The target is the molybdopterin synthase catalytic subunit from Desulfovibrionaceae.

Target sequence: MDISKTIAELKTLPGFLEKVGMVLVHNGVARATSRKGAPVATLEVKVDQDMVEKFRQEGEAMPGMFRVLVEARAGTFAPGDDLLFIVAAGDIREHVLASLTHTLTRIKAEAITKTEIAP

Starting antibody Fv, with heavy and light chains each numbered sequentially: VH: EVQLVQSGAEVKKPGESLKISCKGSGYDFAKFWIGWVRQMPGKGLEWMGIILAEGNIIRYSPSFQGQVTISADKSITTAYLQWSSLKASDTAMYYCAREFKRSSPTLEYWGQGTLVTVSS VL: DIVMTQTPLSSPVTLGQPASISCRSSQSLLNRNGNNYLSWLQQRPGQPPRLLIYKASNRASGVPDRFSGSGAGTDFTLKISRVEAEDVGVYYCMQGIHLPLTFGGGTKVEIK

The two are predicted to dock like this:
């Protein structure tokens, strides 16, 4: 996902100028270390795209939201590679933060499976 | 098996209140969106709004915002559509429908419908 | 709101002949995951709607293979290869990418 281009495209949509006061972006990146500190050489990611779309629409349905866009990448990744993009556009900070948190939490918990491979 | 069973037909007068129900079974009720759809006699389908009982997330169509109340009680796996003051123009068939897992929020499972007649 | 425009309004068809229904959306229904969130519903007389096609081209469970969906972006088509008596009813397209959900105006299929 090209984040700058995506935001520019959102600004062209009917209603954006009236309804959007914040755009918040999650850019999930593969780390060279696990949550417990162990080295990671590659990351294998499986994605249930139907569940991702369900959770995208849940986030978009939350109060004050205009659009929630998600790109969840499946495959084999190296440290530094982008894994997950969420672009959340809504009226005020409180609503946008809540929507992004909900969407991210549901996707990571229920739609993504990661396998970390050591060197 | 997924089932949505709606409350029975209603005959009401203008100004009366009404609450109709949609009971879901055969699935984890709180995890799936329930939508409400109006069909006026001889007309097409109109989306009224949806609810996710988990988190109590509700979104109305702009045309129905402030005209109806959508709610759910997850303890009895039931969604509701409610009017505080019915109008003759509310005469219609009302459907509840559950989202499709593979293409949310596409409506896959439909209730049998509740006919509401509002007349003097 | 995404406006869904459906044509024709009425499609009288000779039994066993094909029918074709068009649906156009005011905005793209293509998601970043590559799927088009366009559904087709069938409503037989006196019955609730029934899902026929999801994601533009996938048949729902129990839907006969004479029904097929195609299209992408803003232009979509439902085809019935050989219309049967049980296919009489009204067909609706519906977009499922952004709230509020919106329906086409419907196409009545009837036997001549």
């Amino acid at each position: 996902m090209d984040i700058s281009k995506t935001i520019a495209e959102l600004k062209t949509l009917p209603g954006f100028l009236e309804k959007v006061g914040m755009v918040l972006v999650h850019n999930g990146v593969a780390r060279a270390t696990s949550r417990k500190g162990a080295p990671v050489a590659t990351l294998e990611v499986k994605v249930d795209q139907d569940m991702v779309e369900k959770f995208r629409q849940e986030g978009e349905a939350m109060p004050g939201m205009f659009r929630v866009l998600v790109e969840a990448r499946a495959g084999t990744f190296a440290p530094g590679d982008d894994l997950l993009f969420i672009v959340a556009a809504g009226d005020i900070r409180e609503h946008v933060l809540a929507s992004l948190t909900h969407t991210l939490t549901r996707i990571k918990a229920e739609a993504i499976t990661k396998t970390e491979i050591a060197p | 098996e997924v089932q949505l069973v709606q409350s029975g037909a209603e005959v009401k007068k203008p100004g009366e209140s009404l609450k109709i129900s949609c009971k879901g079974s055969g699935y984890d009720f709180a995890k799936f969106w329930i939508g409400w759809v109006r069909q006026m006699p001889g007309k097409g389908l109109e989306w009224m709004g949806i609810i996710l009982a988990e988190g109590n997330i509700i979104r109305y169509s702009p045309s129905f915002q402030g005209q109806v109340t959508i709610s759910a009680d997850k303890s009895i796996t039931t969604a509701y559509l409610q009017w505080s003051s019915l109008k003759a123009s509310d005469t219609a068939m009302y459907y509840c429908a559950r989202e499709f897992k593979r293409s949310s929020p596409t409506l896959e499972y439909w209730g049998q419908g509740t006919l509401v007649t509002v007349s003097s | 709101d995404i406006v869904m425009t459906q044509t024709p309004l009425s499609s009288p068809v000779t039994l066993g002949q094909p029918a074709s229904i068009s649906c156009r959306s005011s905005q793209s229904l293509l998601n970043r995951n590559g799927n088009n969130y366009l559904s087709w519903l069938q409503q037989r007389p006196g019955q609730p709607p029934r899902l026929l096609i999801y994601k533009a081209s996938n048949r729902a469970s129990g839907v006969p293979d004479r029904f097929s969906g195609s299209g992408a972006g803003t232009d979509f088509t439902l085809k019935i290869s050989r219309v049967e008596a049980e296919d009489v009813g009204v067909y609706y397209c519906m977009q499922g990418i952004h709230l509020p959900l919106t329906f086409g105006g419907g196409t009545k299929v009837e036997i001549k």

All structures and binding effects here are computer predictions, not measurements.

## Trial 1

What does heavy K101T + light R32K do to the starting design?

The predicted effect is strongly negative, and no reliable complex emerges. Heavy K101 only grazes target D50 beforehand, and light R32 brushes target M1, T6, E9, L69 and V70. Such faint contacts do not explain the loss. The start remains the current lead.

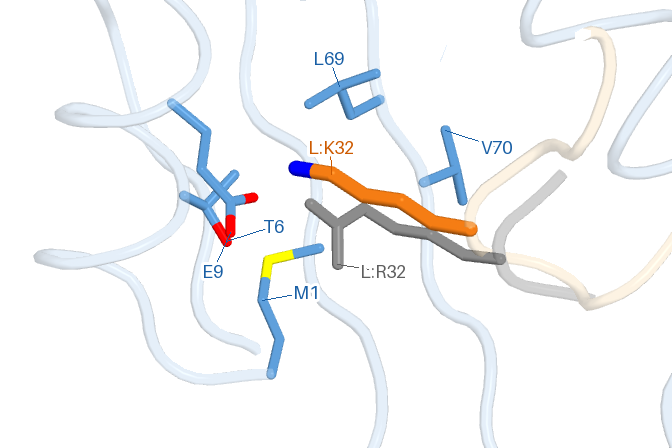
Light R32K is overlaid on the earlier pose near target M1, T6, E9, L69 and V70, with the old side chain gray, the new orange and target residues blue. Each close-up shows one of several predicted models, with close polar atoms joined by dashes; a bond that most other predictions lack is treated as absent in the text.

## Trial 2

How does heavy S104Y + light G96Q fare?

It is predicted to diminish binding. In CDR-H3, serine's packing against target K54 gives way to tyrosine's against D50. Light 96 keeps its backbone hydrogen bond to target Q57, and light N33 gains contact with target Q49. The added bulk may fit poorly, though neither change is tested alone.

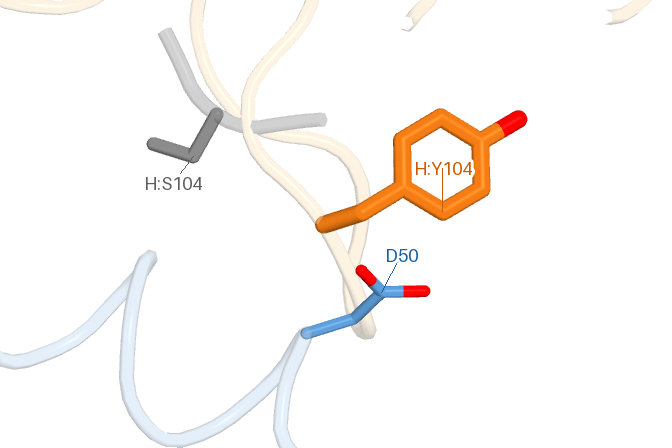
Heavy S104Y appears beside target D50, with the old binder overlaid on the new pose.

## Trial 3

What follows from light N31P in CDR-L1?

The predicted effect is negative. Asparagine hydrogen-bonds to target E53, whereas proline has no donor and makes no lasting contact. A new bond from light Y37 to target D50 apparently cannot compensate.

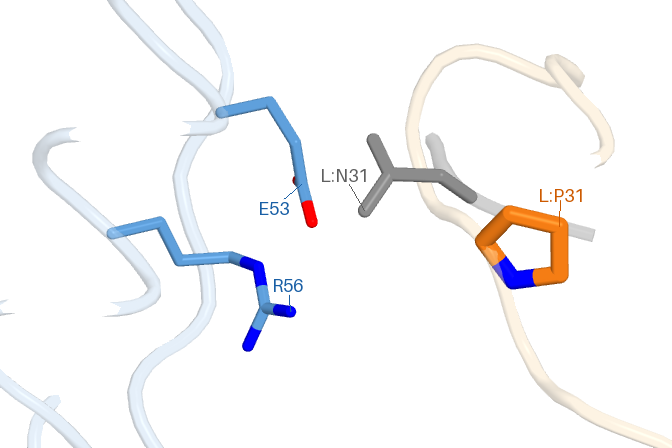
Light N31P is shown with target E53 and R56.

## Trial 4

Does heavy F32S in CDR-H1 matter?

Predicted binding is essentially unchanged, and the current lead stays. Phenylalanine only skims target K54 and serine has no steady contact, so the ring probably contributes little to the interface.

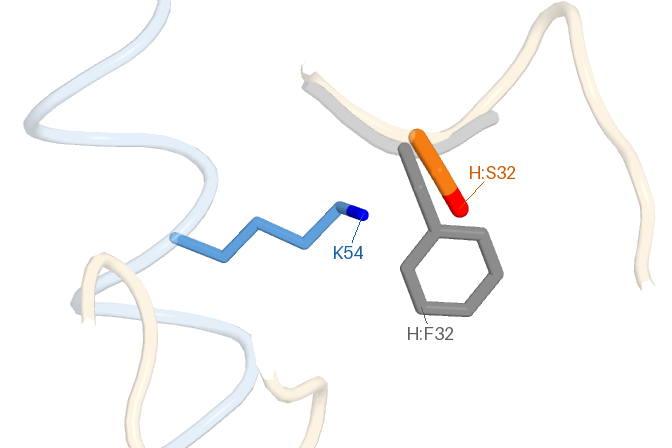
Heavy F32S is shown with target K54.

## Trial 5

What happens with heavy R59Q + heavy E99A?

The pair is predicted to diminish binding sharply, leaving no dependable pose. In the current lead, heavy R59 in CDR-H2 hydrogen-bonds to the backbone of target E60, and heavy E99 in CDR-H3 forms a salt bridge with target K54. Losing either could be responsible.

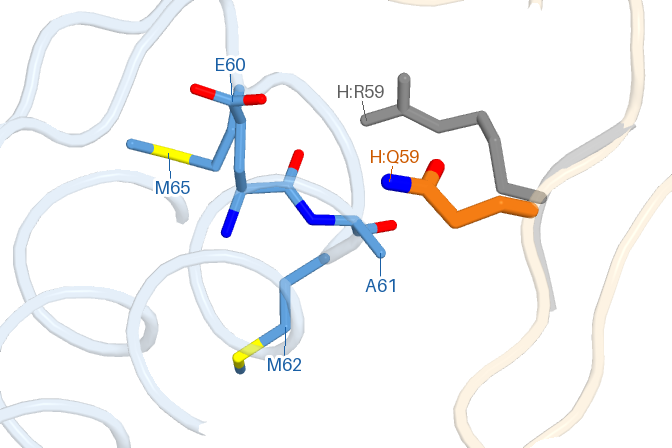
Heavy R59Q is overlaid on the earlier pose near target E60, A61, M62 and M65.

## Trial 6

What does heavy E99S do alone?

Its predicted effect is strongly negative, and the binder cannot be placed with confidence. Short, neutral serine cannot reproduce the salt bridge to target K54, which suggests that this charge pair anchors the interface.

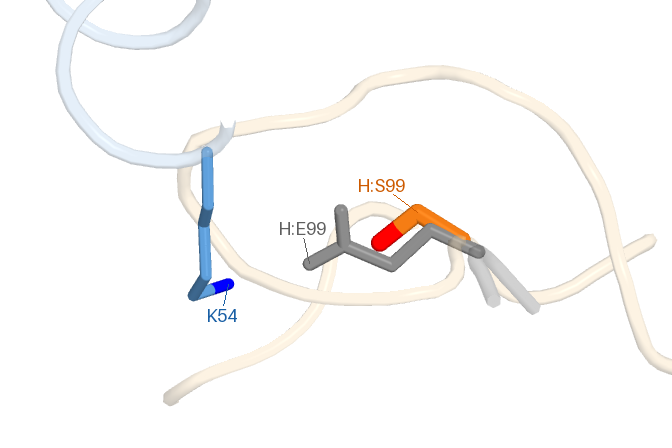
Heavy E99S is overlaid on the earlier pose beside target K54.

## Trial 7

How does heavy K31R + heavy E99K compare with the current lead?

Predicted binding diminishes greatly, again without a reliable pose. Heavy K31 makes a backbone hydrogen bond to target K54 and sits near target R106, a like-charge pairing that arginine would preserve. Lysine at heavy 99 would face target K54 with a repelling charge, making it the likelier culprit given trial 6.

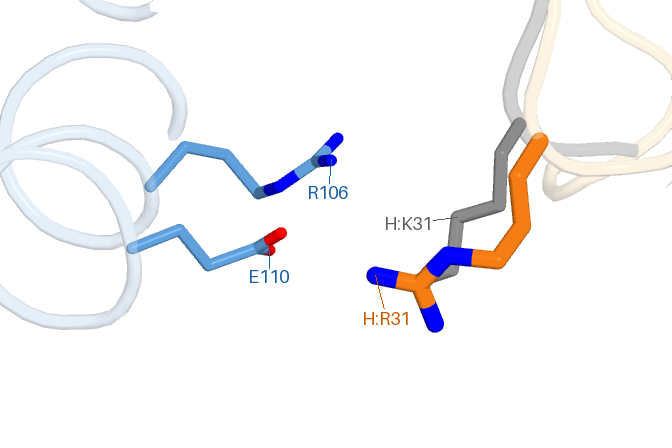
Heavy K31R is overlaid on the earlier pose near target R106 and E110.

## Trial 8

What comes of light L99F in CDR-L3?

It is predicted to boost binding and becomes the current lead. Leucine hardly reaches target A61, while phenylalanine rests against Q57, E60 and A61 and makes a backbone hydrogen bond to E60. Light N33 also meets target Q49. The broad ring probably covers this helix face more fully.

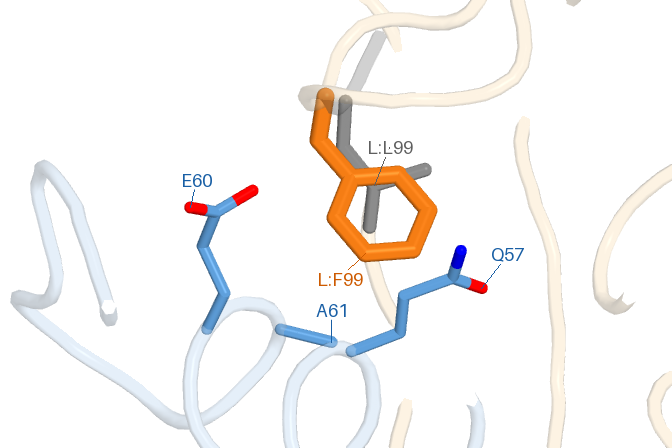
Light L99F is shown with target Q57, E60 and A61.

## Trial 9

What is the effect of heavy W33F + light R32L?

The predicted effect is positive, and both changes carry forward. The smaller ring at heavy 33 still packs against target E58 and A61. Light R32, which now lies against target M1 and hydrogen-bonds to T6, becomes a leucine that grazes M1, L69, V70 and E71.

Elsewhere, heavy E54 gains a salt bridge to target R106, and heavy R59 bonds to the backbone of target M65. These gains may outweigh heavy K31 approaching the like-charged R106 and heavy S104 losing its contacts with target K54 and Q57.

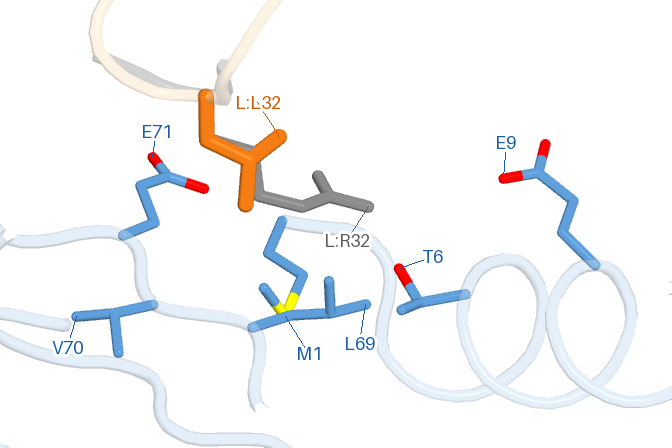
Light R32L is shown with target M1, T6, E9, L69, V70 and E71.

## Trial 10

Where does heavy G55N + heavy P105G take the design?

Together they are predicted to boost binding, and both join the current lead. Heavy N55 lightly touches target H102 and R106, where glycine had no steady partner. Heavy 105 trades packing against target Q57 for a backbone hydrogen bond to it, while neighbouring S104 settles against target E53 and K54 and regains its backbone bond to Q57. Glycine's flexibility may help CDR-H3 seat itself, but the credit belongs to the pair.

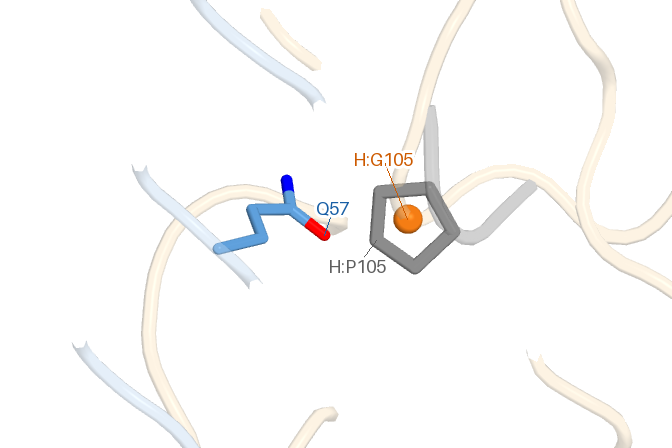
Heavy P105G is shown with target Q57.

## Trial 11

What does heavy I58F + heavy R59G do in CDR-H2?

The predicted effect is negative. Either residue at heavy 58 only brushes target A61, but glycine at 59 gives up arginine's bonds to the target backbone at E60 and M65. The salt bridge from heavy E54 to target R106 also disappears. New packing against target Q57 and H102 seems too little to offset these losses.

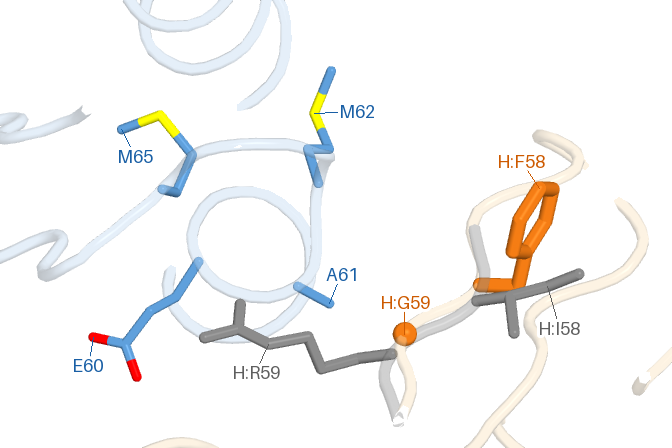
Heavy I58F + heavy R59G is shown with target E60, A61, M62 and M65.

## Trial 12

How does heavy R102D + light F99L turn out?

It is predicted to diminish binding. Heavy 102, formerly just touching target D50, now puts a like charge beside it. Light L99 keeps the backbone bond to target E60 but packs only against A61, and the bridge from heavy E99 to target K54 is lost. Trial 8 suggests that removing the ring contributes, and repulsion may add to the cost.

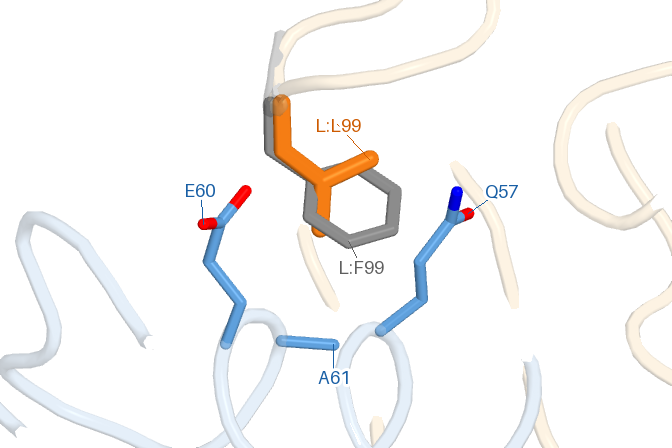
Light F99L is shown with target Q57, E60 and A61.

## Trial 13

What results from heavy N55H + light G96T?

The predicted effect is about neutral, so neither is kept. Histidine sits more closely against target H102 and R106, and light 96 retains its backbone bond to target Q57. Heavy I57 gains contact with target E58, while heavy F33 loses target A61. Extra contact need not improve predicted binding.

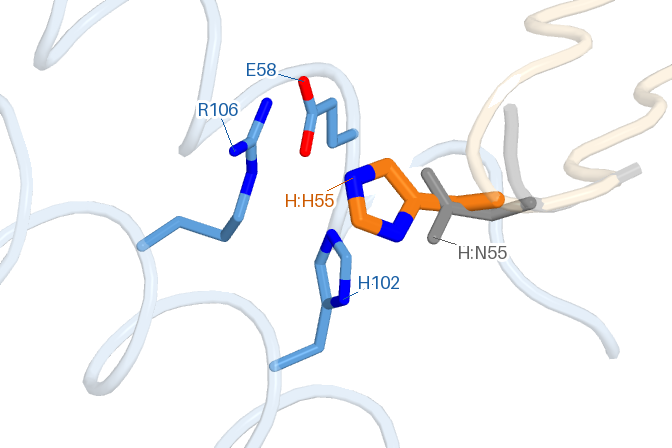
Heavy N55H is shown with target E58, H102 and R106.

## Trial 14

What about heavy E54K + light K55H?

A large negative effect is predicted, with no trustworthy pose. Both original residues form salt bridges, heavy E54 with target R106 and light K55 in CDR-L2 with target D50. Lysine would likely repel R106, and mostly neutral histidine would pair poorly with D50, but their shares cannot be separated.

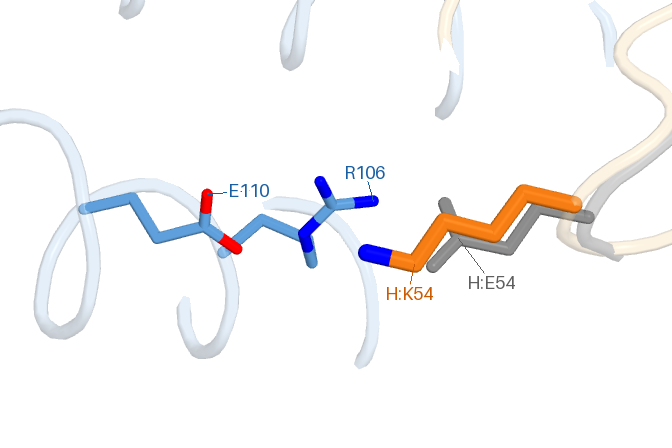
Heavy E54K is overlaid on the earlier pose near target R106 and E110.

## Trial 15

How does the design respond to heavy F33K + light Y37N?

The changes are predicted to diminish binding severely. The heavy ring lies against target E58 and A61 and the light ring against target E53, and neither replacement holds a steady contact. The bridge from heavy E99 to target K54 goes too, suggesting wider loosening.

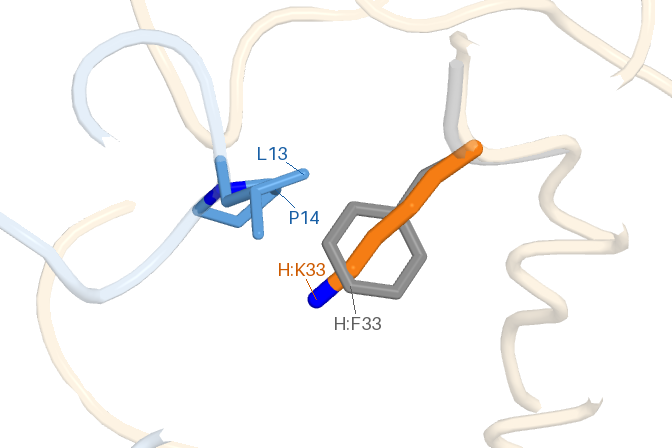
Heavy F33K appears with target L13 and P14, with the old binder overlaid on the new pose.

## Trial 16

What does light Y37K do by itself?

Predicted binding holds about level, and the current lead stays. Lysine still packs against target E53, plausibly through its long aliphatic stem. Light L32 gains contact with target L69, and light N33 hydrogen-bonds to target Q49. A ring therefore seems optional at light 37.

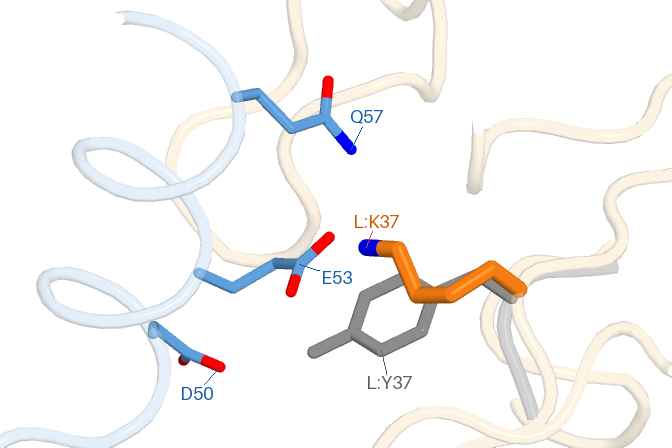
Light Y37K is shown with target D50, E53 and Q57.

## What the target wants

The best design of the series comes from trial 10 and carries heavy W33F + G55N + P105G and light R32L + L99F. It is predicted to bind far better than the start, with a confidently modelled interface.

Final sequence: VH: EVQLVQSGAEVKKPGESLKISCKGSGYDFAKFFIGWVRQMPGKGLEWMGIILAENNIIRYSPSFQGQVTISADKSITTAYLQWSSLKASDTAMYYCAREFKRSSGTLEYWGQGTLVTVSS VL: DIVMTQTPLSSPVTLGQPASISCRSSQSLLNLNGNNYLSWLQQRPGQPPRLLIYKASNRASGVPDRFSGSGAGTDFTLKISRVEAEDVGVYYCMQGIHFPLTFGGGTKVEIK

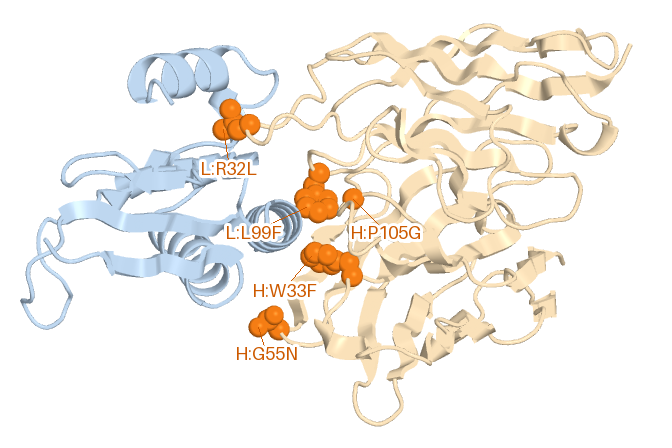
The whole final complex shows the target in pale blue, the binder in pale orange and side chains that differ from the start as orange spheres.

The predictions favor matching the charges on the target's helices: glutamate at heavy 99 for target K54, glutamate at heavy 54 for target R106 and lysine at light 55 for target D50. Only the first is tested alone. They also favor hydrogen-bond donors, with light N31 facing target E53 and heavy R59 reaching the target backbone at E60 and M65.

Across target Q57 to A61, the preferred cover is aromatic, with phenylalanine at light 99 and heavy 33. Heavy F33 with light L32, and heavy N55 with a flexible heavy G105, are supported as pairs.

Heavy 32 tolerates serine and light 37 tolerates lysine. The predictions argue against proline at light 31, removing the rings over target A61, breaking the salt bridges, and introducing like charges opposite target D50, K54 or R106.